# Editing a nanobody against a Bacillales esterase

The target was an esterase from Bacillales, possibly a single domain of it: MILVCLGDSITARTEGHDHPLLTKKLQGKLSGNWEVINAGVPGDNTFDALERIEKDVLIHNPDFVTVLLGANDAAFHKMVQLQDYKSNLMKIVAAITPKKMILISPAPVDERLQHARTNAVLKEYSEVVHAVSVTTGSHYVDLFSSMSALHNLTEILRGTRNDGLHFGELGYEHLSHEVSKKLLVLTRKSLR

The starting binder was a 123-residue nanobody: QVQLQESGGGLVQAGGSLRLSCAASGQTFSLSYMGWFRQAPGKEREFVALILSSNGKTYYADSVQGRFTISRDNAETTVYLQMNSLKPEDTAVYYCAAYDSRYYDDSGLATYWGQGTQVTVSS

In silico complex, binder last:
């Protein structure tokens, strides 16, 4: 089984470890017959990610692809308008096929530290991710809502960059748990 | 290489109005946003309002929505914050900030900060 994680700096970041932390944690949570490939590129928005789907995702012939994009699309310095964000996600799903797609909504931020994007705007972008999943039949992980509901969200979002965006160990534990849980459900269904 | 200069702060009664200005000088053509942040005593600095260079779209914190308006001059080197219906909770040092796309950072945190201008709203 091959999993490709397409995303931005949240996907690519090592957070002080020897390998990208998201895919390291996923590799540890999934059985030994999984290969987890990190296709994160720091700074990517959905336009950027579209440009590299062939070389970074399709070339691996994945069984599943996670897409965690939107933090930069919702950011004032790299903004992609909601209409274009939706259109780009639709194109990404079409290129990869809905049955293989796990769309992940963007995480919330700690607004005490992070000012280039707000949780109000990230919620709007998260709603677009959900709408695309419903329209296309793609699989969906609602990271925005699941993190926002956590009692200790400020601690969950704390990372070594101290920027309210790039979370650390606790955030990656939550994200990898949500993704691995979804994959277990999907692989039980796909064996039918 | 960009300097930000705030002006227009002062003392005002609750319910009153103030207009802040921020003039950007230097190599300003690569600024992708300019905006306003504030810091009250003993509190963290927080977002107030922001305007995008590309299309002039504006964004506001929930606490100021409908009361504050950010705008810019025709040259797009000066931004204004019109503050109406002021409350004592608006008392803070107000900072102008800008992001320079030449110095990309995926956090998007502002590249340049002004020195700040004090706004005090008396009850």
């Amino acid at each position: 089984m091959i999993l490709v994680c397409l995303g931005d700096s949240i996907t690519a970041r090592t957070e002080g470890h020897d390998h990208p932390l998201l895919t390291k944690k996923l590799q540890g949570k999934l059985s030994g017959n999984w290969e987890v490939i990190n296709a994160g590129v720091p700074g990517d928005n959905t336009f950027d990610a579209l440009e590299r789907i062939e070389k970074d995702v399709l070339i691996h012939n994945p069984d599943f692809v996670t897409v965690l994009l939107g933090a930069n699309d919702a950011a004032f310095h790299k903004m992609v308008q909601l209409q274009d964000y939706k259109s780009n996600l639709m194109k990404i799903v079409a290129a990869i096929t809905p049955k293989k797609m796990i769309l992940i909504s963007p995480a919330p931020v700690d607004e005490r530290l992070q000012h280039a994007r707000t949780n109000a705007v990230l919620k709007e972008y998260s709603e677009v991710v959900h709408a695309v999943s419903v329209t296309t039949g793609s699989h969906y992980v609602d990271l925005f809502s699941s993190m926002s509901a956590l009692h200790n969200l400020t601690e969950i979002l704390r990372g070594t960059r101290n920027d309210g965006l790039h979370f650390g160990e606790l955030g990656y534990e939550h994200l990898s748990h949500e993704v691995s849980k979804k994959l277990l459900v999907l692989t039980r269904k796909s064996l039918r | 290489q960009v300097q930000l200069q705030e002006s227009g702060g002062g003392l005002v009664q609750a319910g009153g109005s103030l207009r802040l200005s921020c003039a950007a000088s230097g190599q300003t053509f690569s600024l992708s946003y300019m905006g306003w942040f504030r810091q009250a005593p003993g509190k963290e600095r927080e977002f107030v309002a922001l305007i995008l260079s590309s299309n002039g779209k504006t964004y506001y914190a929930d606490s100021v929505q409908g009361r504050f308006t950010i705008s810019r001059d025709n040259a797009e080197t000066t931004v204004y914050l019109q503050m109406n219906s002021l409350k004592p909770e608006d008392t803070a040092v107000y900072y102008c900030a800008a992001y320079d796309s030449r110095y990309y950072d995926d956090s998007g945190l502002a590249t340049y900060w002004g020195q700040g201008t004090q706004v005090t709203v008396s009850s």

Residues are numbered sequentially along each chain, not by an antibody scheme. Every structure and outcome here reflects a computed view of the interface, not a laboratory measurement.

The site consisted mostly of target loops. The target's Phe76 was surrounded by the nanobody's Tyr33, Phe47, Leu50, Leu52 and Tyr59, while the target's His115 met the nanobody's Phe37, Leu109 and Trp113. In CDR3, Asp105, Asp106, Ser107 and Ala110 made backbone hydrogen bonds to the esterase, and both aspartates formed salt bridges with its Arg161.

## Round 1: Y104H and L109F

With Y104H and L109F in CDR3, predicted binding was much weaker than for the starting parent sequence. Tyr104 had rested against the target's His77 and Lys78, and Leu109 against its Gln114 and His115. The variant could not be placed reliably, so its contacts were unknown. A rigid phenyl ring may have fitted less well than leucine, but neither edit was tested alone.

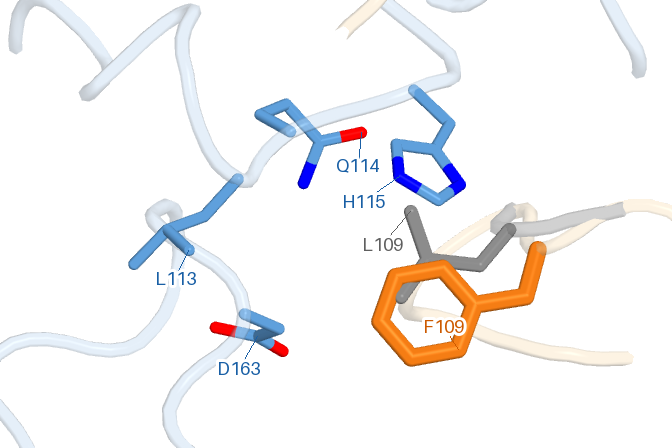
L109F is shown with the old side chain in gray, the new one in orange, and target Leu113, Gln114, His115 and Asp163 in blue. The close-ups each come from a single predicted structure, whose polar contacts are dashed; only those that persist from model to model count as bonds in the text.

## Round 2: Y104Q, D106F and S107D

The CDR3 edits Y104Q, D106F and S107D were predicted to be very damaging together. Asp106 had paired with the target's Arg161, and Ser107 had lain against its Asp163. No dependable binding mode emerged. Removing an acid beside an arginine while adding one beside an aspartate plausibly upset the local charge pattern.

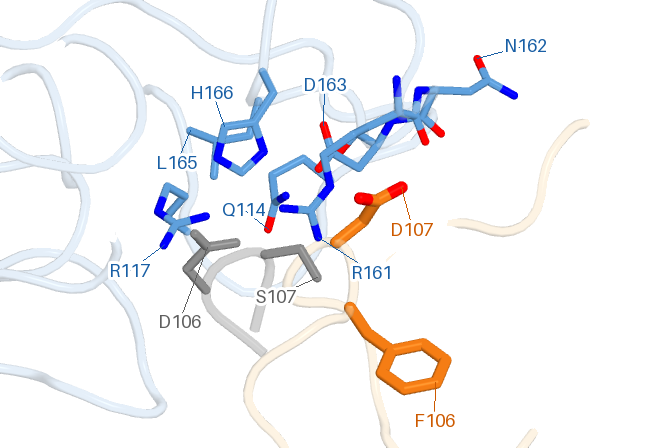
S107D and D106F are overlaid on the parent's pose near target Gln114, Arg117, Arg161 and Asp163.

## Round 3: Y104S and G108L

Computed binding went down sharply with Y104S and G108L. In CDR3, Gly108 had only grazed the target's His77, His115 and Ala116, and the variant's placement was uncertain. Glycine allows tight turns and leucine needs room, so crowding was one possible cause, inseparable here from the loss of the Tyr104 ring.

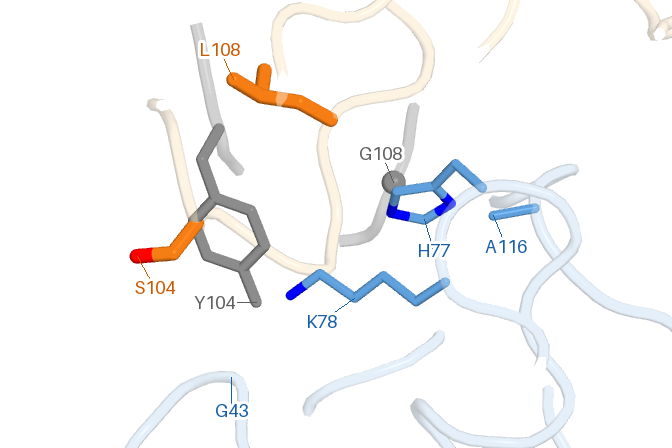
Y104S and G108L appear with target Gly43, His77, Lys78 and Ala116.

## Round 4: D106V

D106V alone scored far below the parent sequence. Asp106 had combined a backbone hydrogen bond to the target's Arg117 with a salt bridge to its Arg161. Valine has no charge, and its side chain cannot accept hydrogen bonds. Although the new complex was too uncertain to inspect, the result suggested that this polar spot suited aspartate better than a branched hydrocarbon.

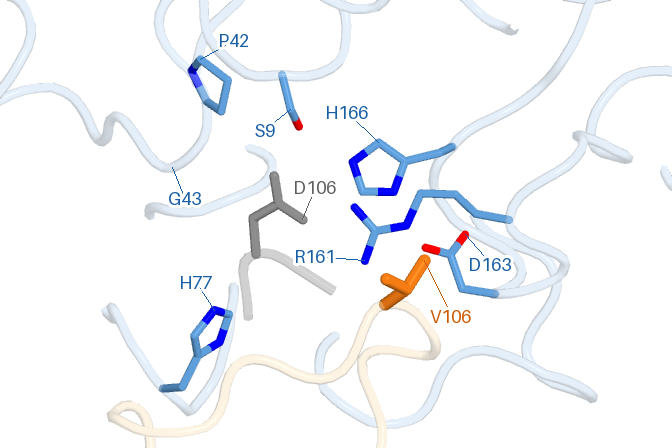
D106V is overlaid on the parent's pose among target Ser9, Gly43, His77, Arg161 and His166.

## Round 5: F29S and L31N

The CDR1 pair F29S and L31N was predicted to be harmful. Neither original residue had touched the target consistently, and the variant had no trustworthy placement, so contacts did not explain the result. The hydrophobic side chains may have supported the loop's own shape.

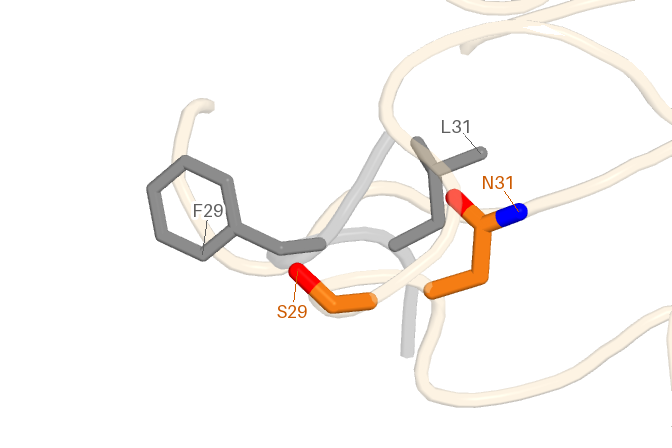
F29S and L31N are shown with no target residue near enough to draw.

## Round 6: Y99F

Y99F made predicted binding much weaker. Tyr99 in CDR3 had leaned on the target's His77, whereas the phenylalanine variant found no clear position. The edit removed only a hydroxyl, which implied a role for that group, although no hydrogen bond from it to the target was seen.

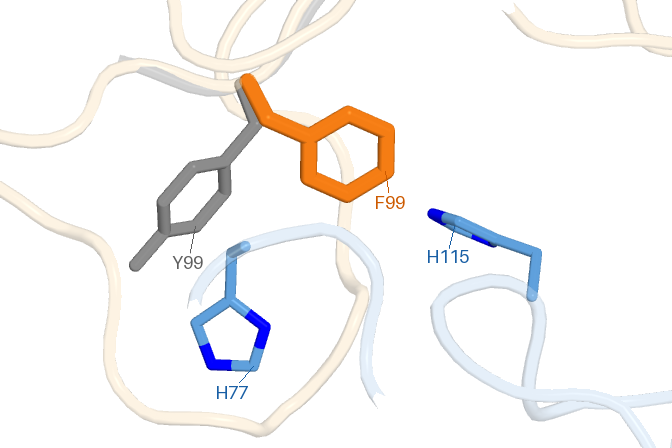
Y99F is overlaid on the parent's pose beside target His77 and His115.

## Round 7: L50Y and D106E

Combining L50Y with D106E sent computed binding steeply down. Leu50 in CDR2 had touched the target's Phe76, and Asp106 its Arg161. Both replacements were longer, and the resulting complex was unresolved. Either the tyrosine crowded the target's ring or the glutamate put its charge in a less useful place, perhaps, but the two could not be separated.

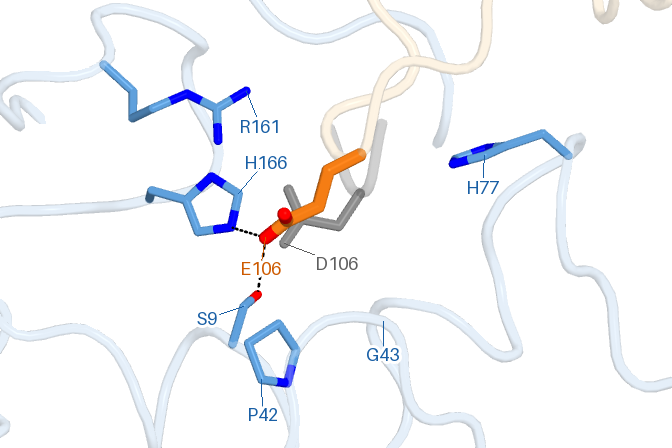
D106E appears among target Ser9, Gly43, His77, Arg161 and His166.

## Round 8: D105G and A110P

D105G with A110P was predicted to be severely harmful. These CDR3 residues had made backbone hydrogen bonds to the target's His77 and His115, respectively, and Asp105 had also paired with its Arg161. New contacts could not be assigned. Glycine drops the charge, while proline lacks an amide hydrogen and restricts the backbone, so either might have disturbed the loop.

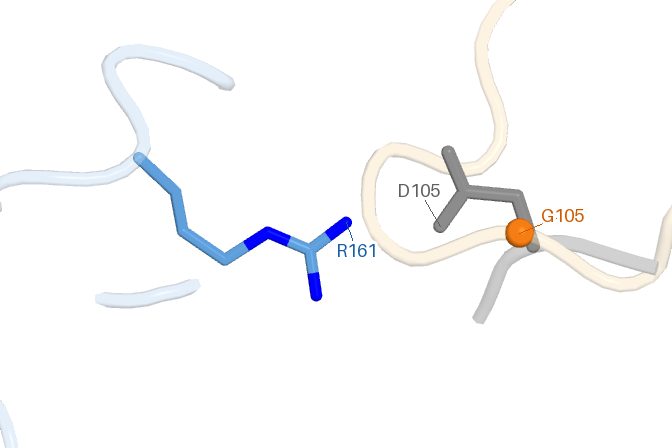
D105G is overlaid on the parent's pose next to target Arg161.

## Round 9: Y59S

Y59S scored below the parent sequence. Tyr59 in CDR2 had spanned a hydrophobic patch formed by the target's Phe76, Met79 and Val121. The variant's orientation was uncertain, but a small, polar serine was unlikely to cover the same surface.

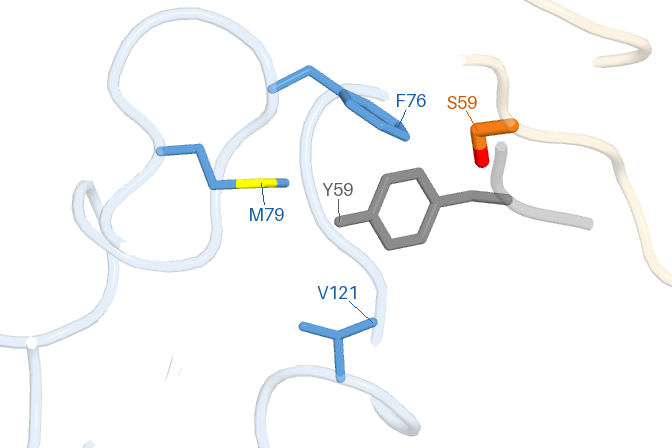
Y59S is shown with target Phe76, Met79 and Val121.

## Round 10: Y59W and D106L

Predicted binding was far weaker after Y59W and D106L. No reliable structure showed whether tryptophan could take tyrosine's place on the target's hydrophobic patch. Leucine removed the charge facing the target's Arg161, as valine had, which might have been enough to cause the drop.

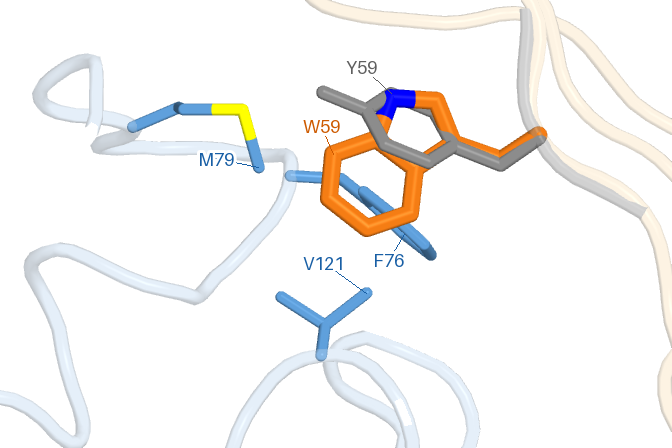
Y59W is overlaid on the parent's pose by target Phe76, Met79 and Val121.

## Round 11: L52G

L52G was predicted to be highly damaging. Leu52 in CDR2 had formed part of the wall around the target's Phe76. The glycine variant had no well-defined placement, probably because it lost that nonpolar surface, loosened the loop, or both.

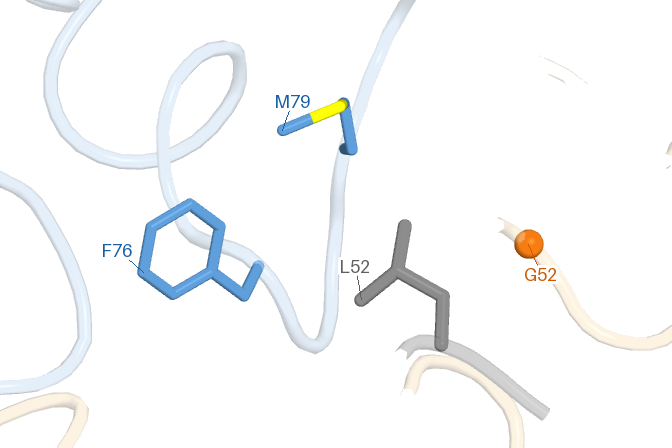
L52G appears beside target Phe76 and Met79.

## Round 12: L50T and L109H

With L50T and L109H, computed binding went up. The smaller Thr50 still touched the target's Phe76. His109 stayed against the target's His115 and made a hydrogen bond to the backbone of its Leu113, something a leucine side chain cannot do.

Elsewhere, the nanobody's Leu52 reached target Met79, and Ser107 gained hydrogen bonds to target Arg161 and Asp163. In exchange, Glu44 lost contact with target Arg112, Tyr104 eased away from target His77, and Asp106 lost its backbone bond to target Arg117. Neither edit could be credited alone, and both entered the new parent sequence.

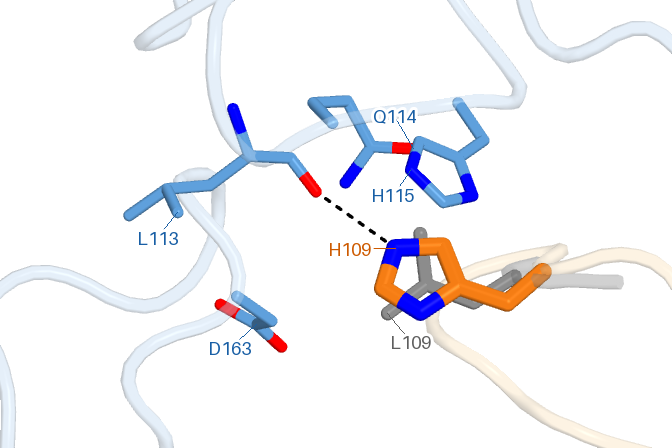
L109H is shown with target Leu113, Gln114, His115 and Asp163.

## Round 13: S32A, K57N and H109L

S32A, K57N and the reversion H109L were jointly predicted to be advantageous. In CDR1, Ala32 settled against the target's His77, which serine had only brushed. In CDR2, Asn57 gave up lysine's hydrogen bond to target Gln81. Leu109 lost the bond to target Leu113 but remained on target His115.

Backbone hydrogen bonds also formed from the nanobody's Asp106 and Ser107 to target Arg117, and from Ala110 to target His115. Better seating of CDR3 may have outweighed the lost side-chain bonds. All three edits were carried forward.

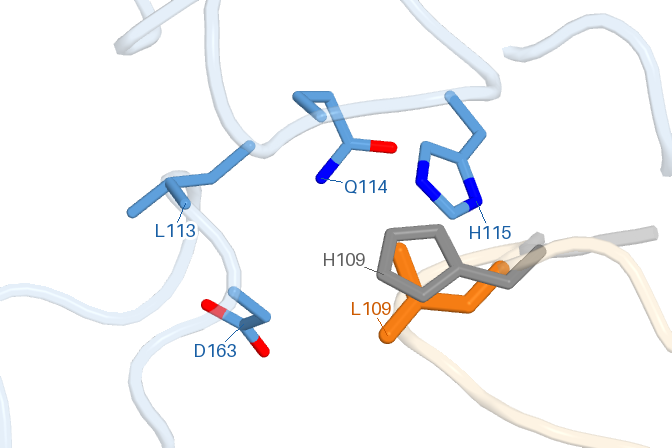
H109L is shown with target Leu113, Gln114, His115 and Asp163.

## Round 14: Y104K

Y104K scored above the parent sequence and was kept. By this point Tyr104 only skimmed the target's Gly43, His77 and Lys78, and Lys104 made no lasting contact. The gain belonged to this edit, but the contacts did not explain it. The result also cautioned against blaming the first three rounds on the loss of tyrosine alone.

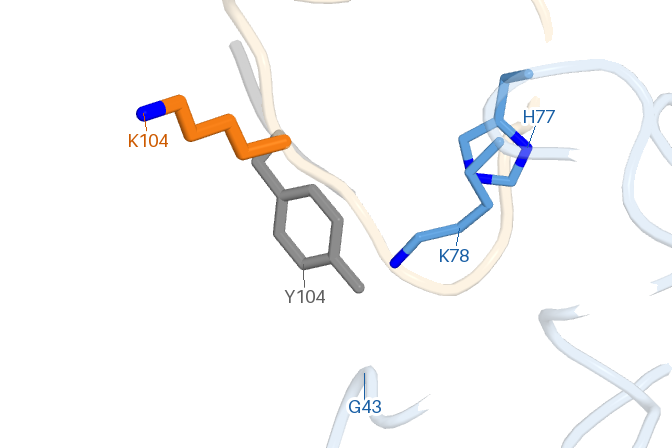
Y104K appears near target Gly43, His77 and Lys78.

## Round 15: K104Y and D105S

K104Y with D105S weakened predicted binding. The restored Tyr104 lay against the target's Lys78. Ser105 kept the backbone bond to target His77 but lost the salt bridge to target Arg161, and the nanobody's Tyr33 parted from target Ala116. Losing the charge pair may have contributed, although undoing the previous edit could itself account for the decline.

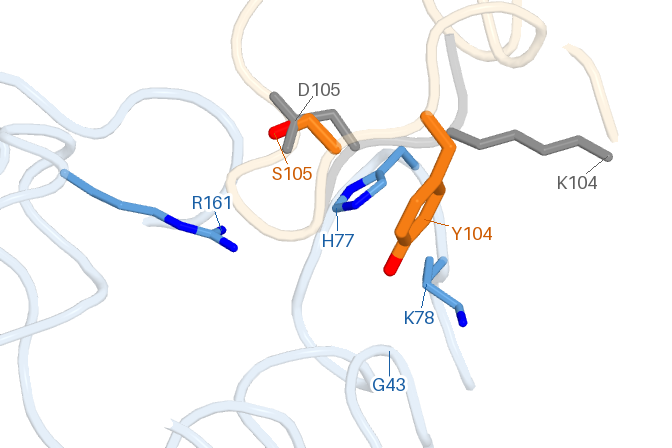
D105S and K104Y are shown with target Gly43, His77, Lys78 and Arg161.

## Round 16: Y33V, Y59Q and S107N

Computed binding fell a long way with Y33V, Y59Q and S107N. Tyr33 in CDR1 had contacted the target's Phe76, His77 and Ala116, Tyr59 had covered the hydrophobic patch, and Ser107 had bonded to target Gln114, Arg117, Arg161 and Asp163. The variant could not be positioned with confidence. Removing two rings while enlarging the serine probably disturbed both nonpolar and polar contacts.

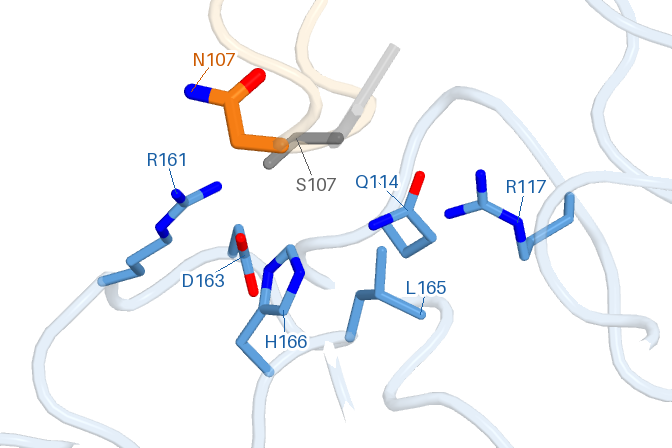
S107N appears among target Gln114, Arg117, Arg161 and Asp163.

## Round 17: S107D

On its own, S107D was predicted to be harmful. Asp107 kept the backbone bonds to the target's Gln114 and Arg117 and formed a salt bridge with its Arg161. However, it put a negative charge beside target Asp163, where serine had made a hydrogen bond. The nanobody's Tyr33 and Ala110 also lost their packing against target Ala116 and His115, respectively. Repulsion probably cost more than the salt bridge returned.

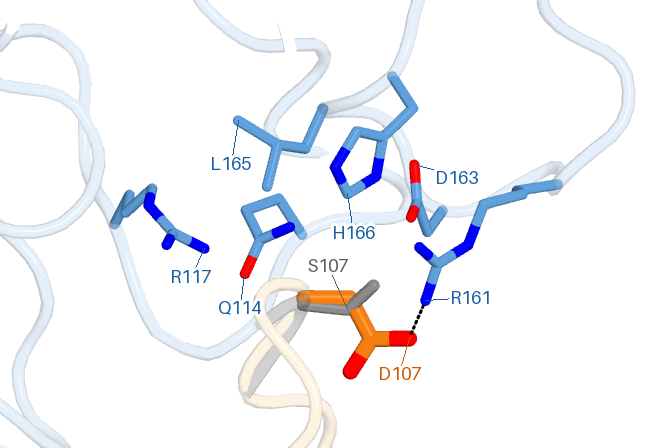
S107D appears among target Gln114, Arg117, Arg161 and Asp163.

## The final design

The best design came from round 14 and carried S32A, L50T, K57N and Y104K: QVQLQESGGGLVQAGGSLRLSCAASGQTFSLAYMGWFRQAPGKEREFVATILSSNGNTYYADSVQGRFTISRDNAETTVYLQMNSLKPEDTAVYYCAAYDSRYKDDSGLATYWGQGTQVTVSS

Its predicted binding was much stronger than that of the starting nanobody, although the modelled interface was only moderately confident.

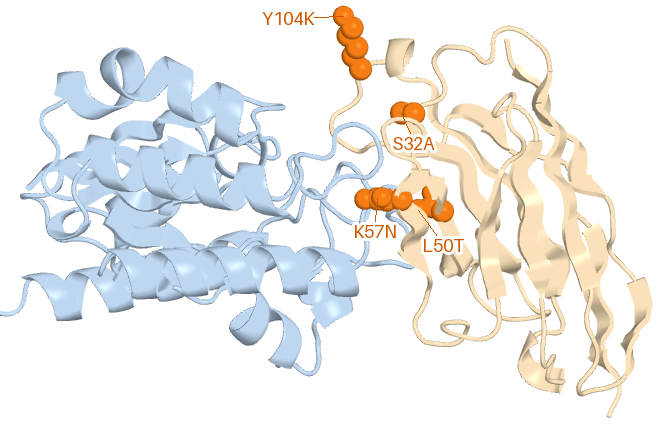
The final complex is shown with the target in pale blue, the binder in pale orange, and side chains that differ from the start as orange spheres.

## What this target wants from a binder

The predictions favored aromatic and aliphatic cover around the target's Phe76 and Met79, supplied by the nanobody's Tyr33, Phe47, Leu52 and Tyr59, with room for a small threonine at position 50. The nanobody's Ala32 and Tyr99 met target His77, while Phe37, Leu109, Ala110 and Trp113 gathered around target His115.

In CDR3, they favored short polar side chains on a hydrogen-bonded backbone. Asp105 paired with target Arg161, Asp106 ended up bonded to target Gly43 and Arg117, and a neutral Ser107 linked the target's oppositely charged Arg161 and Asp163. Lysine was preferred to tyrosine at binder position 104, despite making no steady contact.

The clearest binder edits to avoid, each tested alone, were trimming Leu52 or Tyr59, removing the Tyr99 hydroxyl, making Asp106 hydrophobic and placing an acid at position 107. Bulk at 108 and proline at 110 were disfavored only in combination with other edits, so those warnings were less certain.